# Swapping side chains on a nanobody against a bacterial chloramphenicol acetyltransferase

The target is chloramphenicol acetyltransferase from Bacteroidota.

Target sequence: MIIPSKKELKKIDLNNYNRKEHYEFFKDFHEPFFGVAVEIDCTEAYQYCRLNHLSFYQFYTYQILKAVNEVKELRYRIIDHEIYDVGKLHVSATVLRTDKTFGFSRILYEDDFGSFSRGMKEEIEKVKNTEGLNLYADQYDVIHFSATPWLRFSSLSHSRHFKTGDSIPKVAVGKTLEENGRITFPVSIHVNHALVDGYHLSLVFEKLEQLLNTPAH

Starting nanobody, numbered sequentially along the chain rather than by an antibody scheme: EVQLVESGGGLVQPGGSLRLSCAASGFTLSEYVMAWFRQAPGKEREFVAESIDPDKANYGASVVGRFTMSRDDSKNTVYLQMNSLRAEDTAVYYCAALDLIWLPQPIFYWGQGTLVTVSS

The two are predicted to dock like this:
């Protein structure tokens, strides 16, 4: 497994950073994270996956990761009081085992869904055959991802301590609901406001809806 | 403010033993997963041990059978007993706490580290 060291990441020059004043304002908030939960129509993606014998879970994980990778502010991290662009984002998903314990994963993003899906299956199987949390240090180039297929949430908040220094985006996905021929699910994204605004999140959600509504394209 | 302060590092000969301590403040140990990591020169931080509850710990393959992690929640302190030390155990050892209260997410709080040198 390859986790890039801090020296391999691109440091952002604050003197040329267009959001410098926003960063300086929010970085020292006691709770700099904010989040939204959005109801997403996944009818086309769900049906596409069923007809093509694809895992809907793996498919929407891929499409979320693809959407997040298209918005550069979602690739920014605060490391040792400096901003870094970590490049291509991968996913650290929680993996539930048969005995209801869980571990964390490192699932690499691939440009091709087939390759992504194979890597995801391999990593999930690896975690299921380990004990404990499967912890890796210094994973700055991920988003944190939790699927809660038993919970249909309309809003979500995270319990966390103040001034953590954390800047890794947190994604949660809830239970699907089918009504009147439509299938929807809630998607929540929480981000550090020093790096990301609501506008950047709107770009992610717009792209995600596009990807899920045109799954064959 | 969450703080973790490691102590007990030092110079030890191969085959020797050392006990590291990690004093926690600003939070209650019983509400967190506690862990030890280490970083040898020029290498990534490597998982050493984790303790989800006081009665059980999990270990990295390179240390299993030689290291023992324990927690004393009443003293807000974790320990790492390192036995049968080898030269390759030379590293800065870090204590970490993970916040797992609801939708679990690996948010790490790190100590400053304590140096362990295993050398003749």
């Amino acid at each position: 497994m390859i986790i890039p060291s801090k020296k391999e990441l691109k440091k952002i020059d604050l003197n040329n950073y267009n959001r410098k004043e926003h960063y300086e304002f929010f970085k020292d908030f006691h709770e700099p994270f904010f989040g939204v939960a959005v109801e997403i129509d996944c009818t086309e993606a769900y049906q596409y996956c069923r007809l093509n014998h694809l895992s809907f879970y793996q498919f929407y994980t891929y499409q979320i990761l693809k959407a997040v990778n298209e918005v550069k502010e979602l690739r920014y991290r605060i490391i040792d009081h400096e901003i870094y662009d970590v490049g291509k984002l991968h996913v650290s998903a929680t993996v539930l085992r048969t005995d209801k314990t869980f571990g964390f994963s490192r699932i690499l993003y691939e440009d091709d869904f087939g390759s992504f899906s194979r890597g995801m299956k391999e990593e999930i199987e690896k975690v299921k055959n380990t004990e404990g949390l499967n912890l890796y240090a210094d994973q700055y180039d991920v988003i944190h991802f939790s699927a809660t297929p038993w919970l249909r949430f309309s809003s979500l908040s995270h319990s966390r301590h103040f001034k953590t220094g954390d800047s890794i985006p947190k994604v949660a996905v809830g239970k699907t609901l089918e009504e009147n021929g439509r299938i929807t699910f809630p998607v929540s994204i929480h981000v550090n406001h020093a790096l990301v605004d609501g506008y950047h999140l709107s770009l992610v959600f717009e792209k995600l809806e596009q990807l899920l509504n045109t799954p064959a394209h | 403010e969450v703080q973790l302060v490691e102590s007990g590092g030092g110079l030890v000969q191969p085959g020797g033993s050392l006990r590291l301590s990690c004093a926690a403040s600003g939070f209650t140990l019983s509400e967190y997963v506690m862990a030890w990591f280490r970083q040898a020169p020029g290498k990534e931080r490597e998982f050493v041990a984790e303790s989800i509850d006081p009665d059980k710990a999990n270990y990295g393959a390179s240390v299993v059978g030689r290291f023992t992690m324990s927690r004393d929640d009443s003293k807000n302190t974790v320990y790492l007993q390192m036995n049968s030390l080898r030269a390759e155990d030379t590293a800065v050892y870090y204590c970490a706490a993970l916040d797992l209260i609801w939708l679990p997410q690996p948010i790490f709080y790190w100590g400053q580290g304590t140096l362990v040198t295993v050398s003749s």

Every structure here is a computed model, and every outcome is a predicted change in binding that nobody has measured.

## 1. E50→H / L103→Q

This pair is predicted to be destabilizing for binding. E50, in CDR2, lies against the target's G132 and L133, and its side chain H-bonds to the backbone of L133. H50 keeps all of that and adds contact with L135. L103, in CDR3, starts out buried among the target's S146, T148, L156 and H158, whereas Q103 only grazes S146. The likelier weak point is therefore the polar side chain at 103, though the two swaps were not separated. The starting design remains the running best.

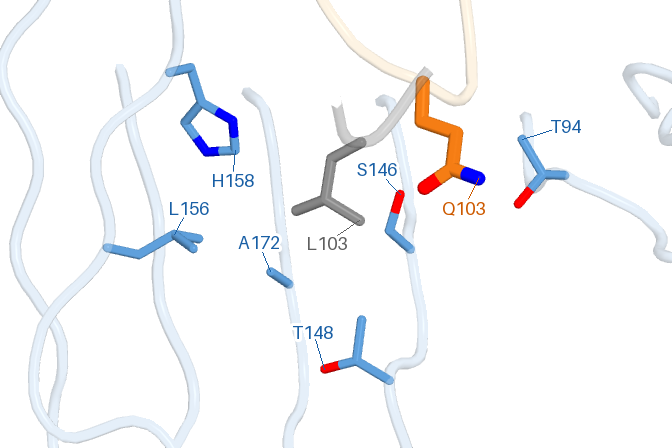
Close-up of L103→Q near target S146, T148, L156 and H158, with the old side chain gray, the new one orange and the target blue. Dashes in these pictures mark polar contacts in a single prediction; some don't hold up in repeat predictions, and the text doesn't count them.

## 2. Y109→T

Introducing Y109→T is predicted to raise binding to the target. Y109 sits late in CDR3 and rests on the target's T164; the smaller T109 touches F162 instead. Nearby, F37 gains contact with Y136 and I107 with H144, while L98 loses L135 and L100 loses F104. That is a mixed ledger, and the contacts alone don't explain the gain. T109 is carried forward in the new running best.

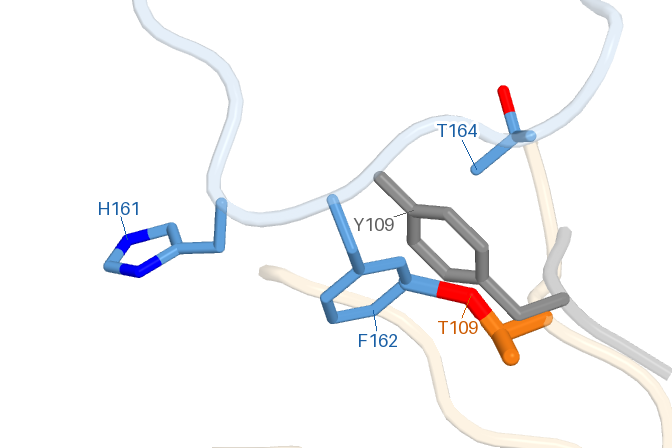
Close-up of Y109→T, with target H161, F162 and T164.

## 3. D99→N / F108→T

The complex with this double variant is predicted to bind far less tightly than the running best. Both positions are in CDR3. D99 H-bonds to the target's H161 and lies against it, but N99 has only a marginal contact with R160. F108 covers the target's L135, and T108 leaves it for a faint touch on T164. Losing a large aromatic from a hydrophobic neighbor probably hurts, but D99→N could account for part of the drop. Neither swap is kept.

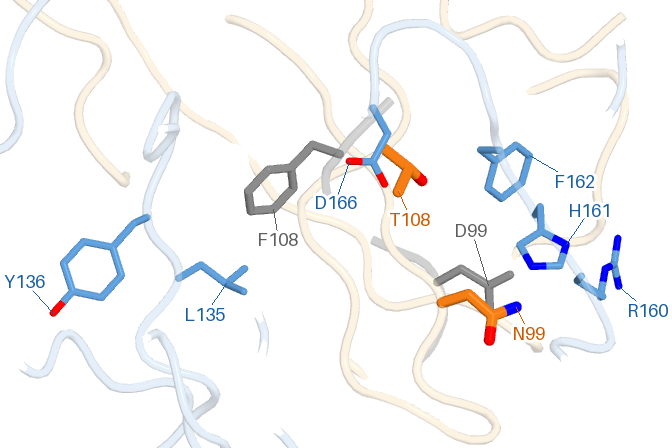
Close-up of D99→N and F108→T, with target L135, R160, H161 and F162 among the residues drawn.

## 4. I101→T / Q105→G

The candidate here carries two CDR3 swaps, and its binding is predicted to be weaker than that of the running best. I101 makes nonpolar contact with the target's S159; T101 replaces that with a side-chain H-bond to the S159 backbone. Q105 reaches H144 and K170 and H-bonds to both H158 and K170. G105 has no side chain to do this and barely meets F104 and H144. That missing side chain is a plausible reason for the loss, with the share due to I101→T unknown. The running best stands.

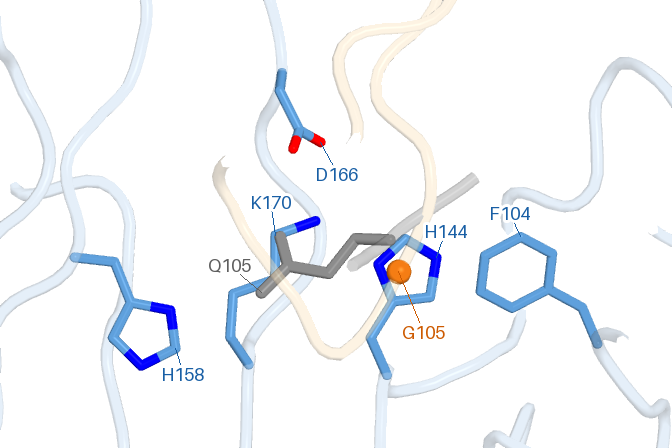
Close-up of Q105→G, with target F104, H144, H158 and K170 among the residues drawn.

## 5. Y32→E / P106→T

This variant is predicted to bind the target far less strongly than the running best. In CDR1, E32 retains what Y32 had: an H-bond to the target's H161 and contact with H161 and F162. In CDR3, P106 sits against F104 and H144; T106 gives up that packing for an H-bond to H144. The visible loss is thus the nonpolar contact at 106, but a contact list may miss the cost of putting a charge at 32. The pair can't be untangled, and neither swap carries over.

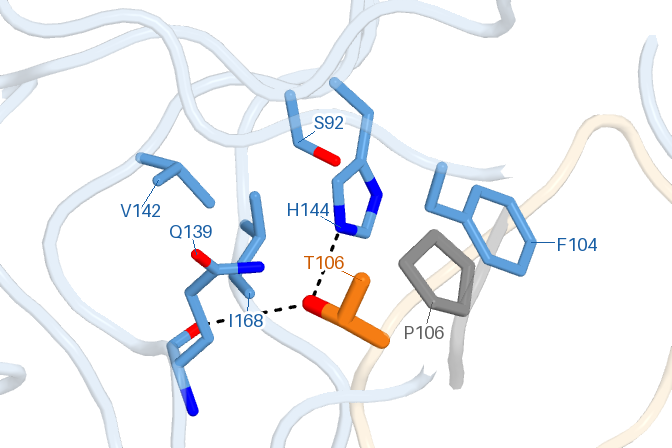
Close-up of P106→T, with target F104 and H144 among the residues drawn.

## 6. W102→E

The verdict on this single swap is a prediction of strongly destabilized binding. W102, in CDR3, lays its broad aromatic side chain over the target's T148 and L151. E102 abandons both and turns to R160, where it forms a salt bridge, but it also ends up close to D166, another negative charge. The new salt bridge apparently doesn't repay the lost hydrophobic contact. W102 stays.

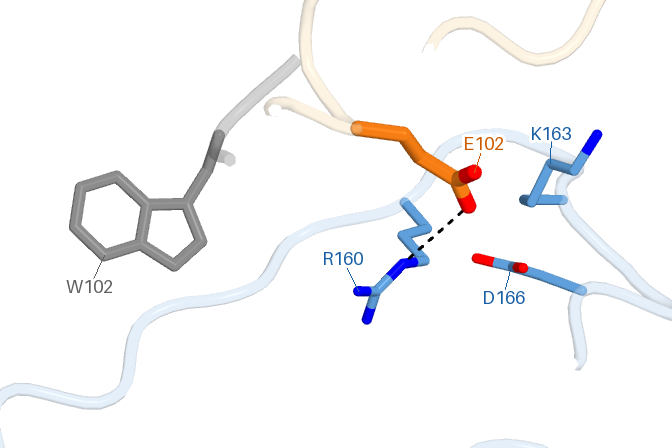
Close-up of W102→E, with the old binder laid onto the new pose and target R160, K163 and D166 drawn.

## 7. Y32→Q / W102→K

Introducing this pair is predicted to lower binding to the target. Q32 has no steady target contact, so the H-bond to H161 and the packing on H161 and F162 both go. K102 also leaves T148 and L151, with little more than a brush against H161. The whole binder shifts in the model, and R45 loses its salt bridge with the target's D138. Losing two aromatic contacts at once is a reasonable explanation, with no way to divide the blame. The running best is unchanged.

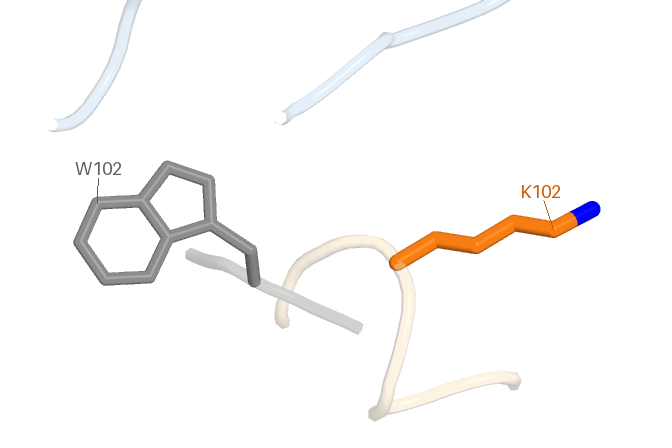
Close-up of W102→K, with the old binder laid onto the new pose and no target residue close enough to be drawn.

## 8. I52→R / T109→F

The complex with this double variant is predicted to bind more tightly than the running best. I52, in CDR2, touches the target's L133, and R52 has no steady contact at all. At 109, both T and F meet F162, but F109 brings a larger aromatic surface. F27 and A97 now reach F162 as well, so a fuller cluster around that residue may be what helps. The role of R52 is unclear from the contacts. Both swaps are carried forward.

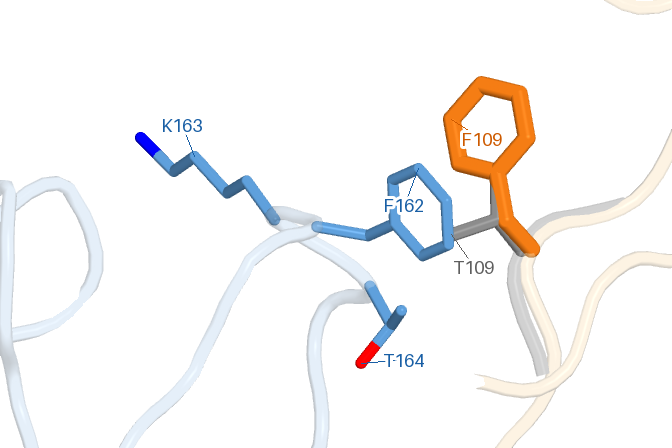
Close-up of T109→F, with target F162, K163 and T164.

## 9. A97→I / P104→A

Assessed for binding to the target, this variant is predicted to be weaker than the running best. A97, at the start of CDR3, touches the target's F162, and the larger I97 still does. P104 sits on F102 and F104, two aromatic residues; A104 loses both and contacts K170 instead. F27 also drops away from F162. The smaller side chain at 104 is a likely contributor, but this pair alone doesn't prove it. Neither swap is adopted.

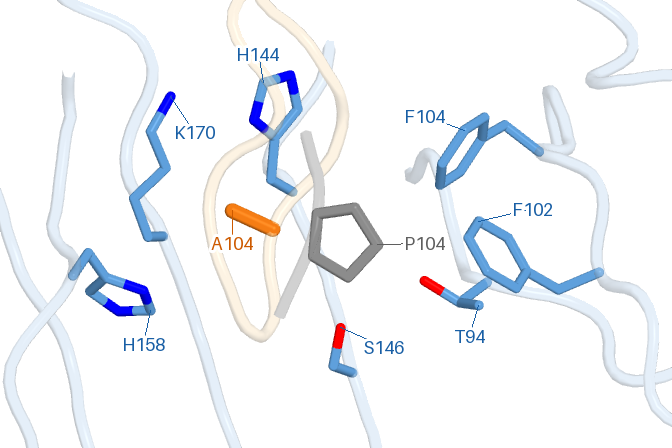
Close-up of P104→A, with target F102, F104, H144 and K170 among the residues drawn.

## 10. P104→A

On its own, this swap gives a candidate predicted to bind the target far less strongly than the running best. A104 loses F102 and keeps only a trace of contact with F104. Elsewhere, V2 and F27 both let go of the target's F162, and Y32 loses its H-bond to H161. With a single swap, the drop can be assigned to position 104, probably because alanine offers too little nonpolar surface to the two phenylalanines. P104 remains in the running best.

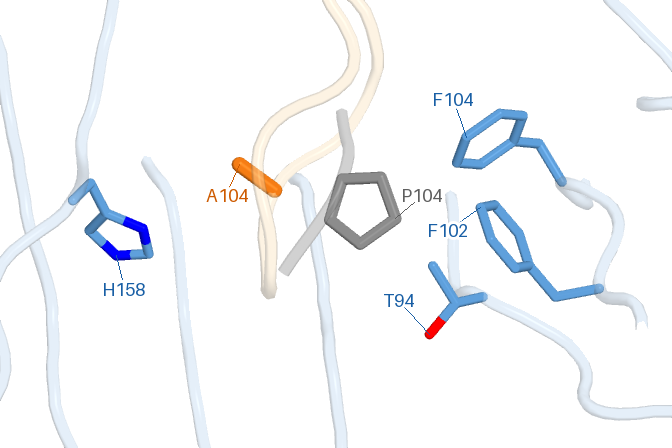
Close-up of P104→A as a single swap, with target T94, F102, F104 and H158.

## 11. F27→L / F108→V

This pair is predicted to be strongly destabilizing for binding. F27, in CDR1, contacts the target's F162, and F108, in CDR3, contacts L135. Neither L27 nor V108 holds a steady target contact, and the binder shifts in the model. Both replacements are still hydrophobic, so greasiness alone seems not to be enough; the lost aromatic bulk is the likelier issue. Which position matters more stays open. Both phenylalanines are retained.

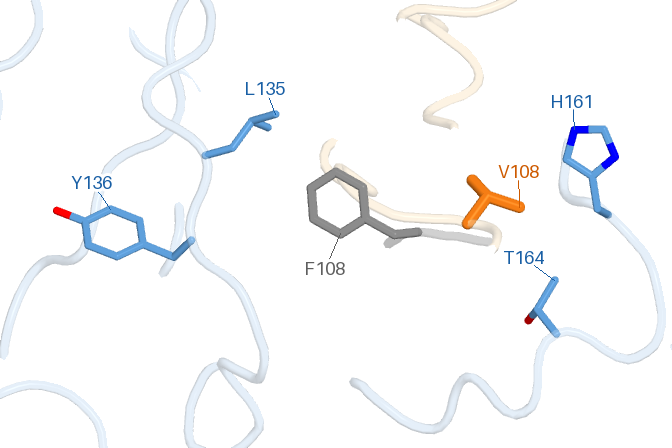
Close-up of F108→V, with target L135, Y136, H161 and T164.

## 12. Q105→G / I107→F

Introducing these two CDR3 swaps is predicted to lower binding to the target by a large margin. G105 again loses the side-chain H-bonds to H158 and K170, leaving one H-bond from its own backbone to H144. F107 stays on T164 and D166 and adds G165, but gives up H144. The clearer deficit is at 105, where the polar reach is gone, though I107→F may also do harm. The running best keeps Q105 and I107.

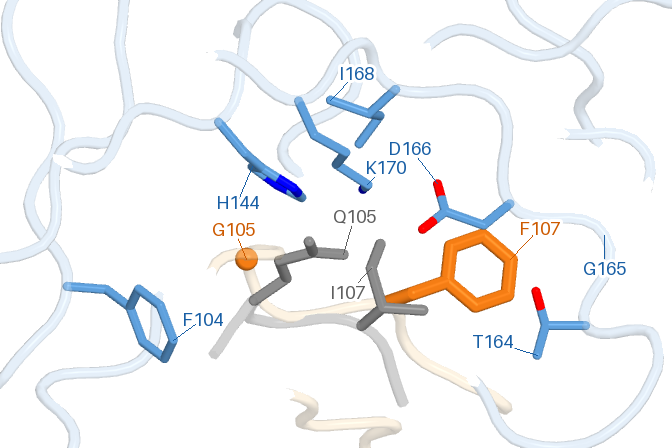
Close-up of Q105→G and I107→F, with target H144, T164, G165, D166 and K170 among the residues drawn.

## 13. N58→Y / Q105→Y

The complex with this double variant is predicted to bind more tightly than the running best. In CDR2, N58 touches the target's G132; Y58 covers G132 and E131. In CDR3, Y105 keeps contact with H144 and K170, adds packing on H158, and trades the H-bonds to H158 and K170 for one to R160. Larger aromatic side chains that keep a polar group plausibly suit both spots, though the gain can't be split between them. Y58 and Y105 are carried forward.

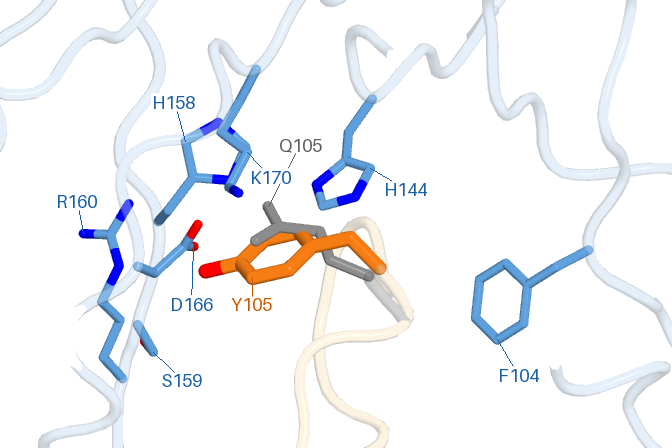
Close-up of Q105→Y, with target H144, H158, R160 and K170 among the residues drawn.

## 14. P104→I / Y105→W

Binding of this variant is predicted to be weaker than that of the running best. I104 contacts more than P104 did, adding the target's T94 and F104 to F102. W105 holds H144, H158 and K170 and gains S146, but loses the H-bond to R160. I101 also leaves S159, and P106 leaves H144. More contact at the swapped positions clearly isn't sufficient; the missing R160 H-bond is one possible cause. P104 and Y105 stay.

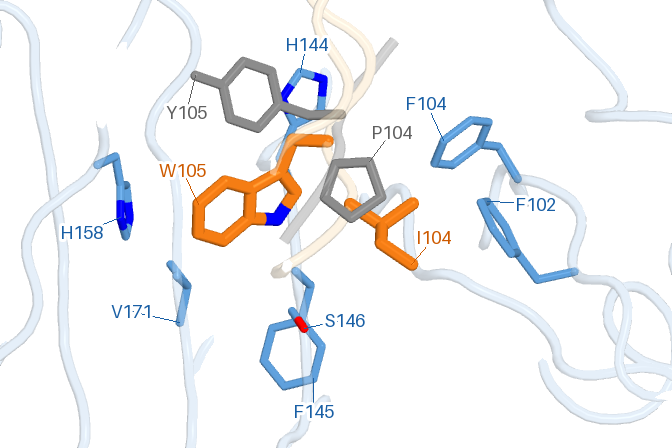
Close-up of P104→I and Y105→W, with target F102, F104, H144, S146 and H158 among the residues drawn.

## 15. F27→V / E50→V

This variant is predicted to bind the target far less strongly than the running best. V27 has no steady contact where F27 met the target's F162, and V2 and Y32 leave F162 too. V50 keeps L135 but loses G132, L133 and the H-bond to the L133 backbone, which valine's nonpolar side chain cannot make. Both losses look costly, and their shares are unknown. Neither swap is kept.

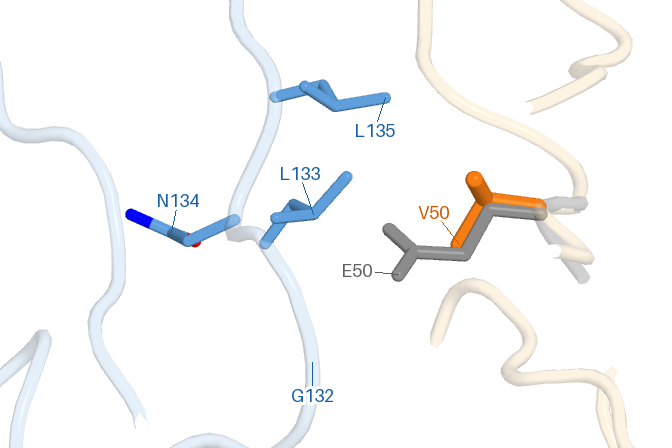
Close-up of E50→V, with target G132, L133, N134 and L135.

## The overall best

The candidate from entry 13 finishes as the overall best, predicted to bind far better than the starting design. It carries I52→R, N58→Y, Q105→Y and Y109→F.

Final sequence: EVQLVESGGGLVQPGGSLRLSCAASGFTLSEYVMAWFRQAPGKEREFVAESRDPDKAYYGASVVGRFTMSRDDSKNTVYLQMNSLRAEDTAVYYCAALDLIWLPYPIFFWGQGTLVTVSS

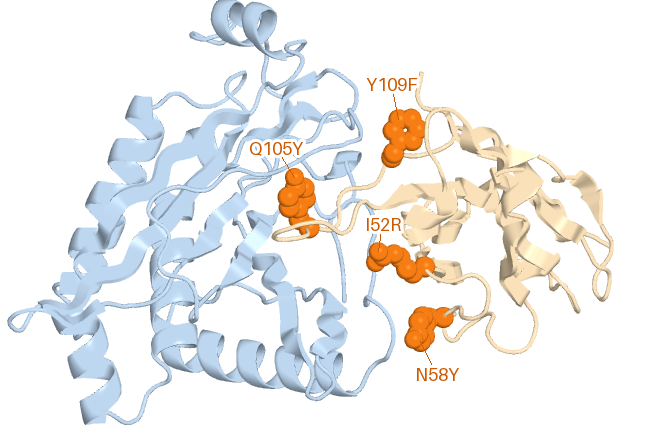
The whole final complex, target pale blue and binder pale orange, with the side chains that differ from the start as orange spheres.

## What this target wants from a binder

The predictions favor a mostly aromatic and hydrophobic binding face with a few well-placed polar contacts. The firmest lessons come from single swaps: keep W102 over the target's T148 and L151 rather than a negative charge, and keep P104 on F102 rather than shrinking it to alanine. Isoleucine at 104 didn't help either, but it was only tried alongside Y105→W.

Around the target's F162, aromatics look best. F109 appears in the final design, and both candidates that trimmed F27 fell far behind, each with a second swap. F108 against L135 follows the same pattern: threonine and valine both came with large losses, again in pairs. At 32, tyrosine is the safe choice near H161 and F162, as neither glutamate nor glutamine came through.

Position 105 wants a side chain that reaches H144, H158 and K170 and can also H-bond. Tyrosine appeared in a winning pair, while glycine and tryptophan appeared only in losing ones. E50 is worth keeping for its H-bond to the L133 backbone, although histidine retained that bond and still lost in company with L103→Q. L103 and P106 are best left nonpolar, with the same caution about paired swaps.

What to avoid, then, is cutting large side chains down, or putting charge where W102 sits. Nor should contacts simply be counted: Y109→T helped for no obvious reason, and R52 sits in the best design without a steady contact of its own.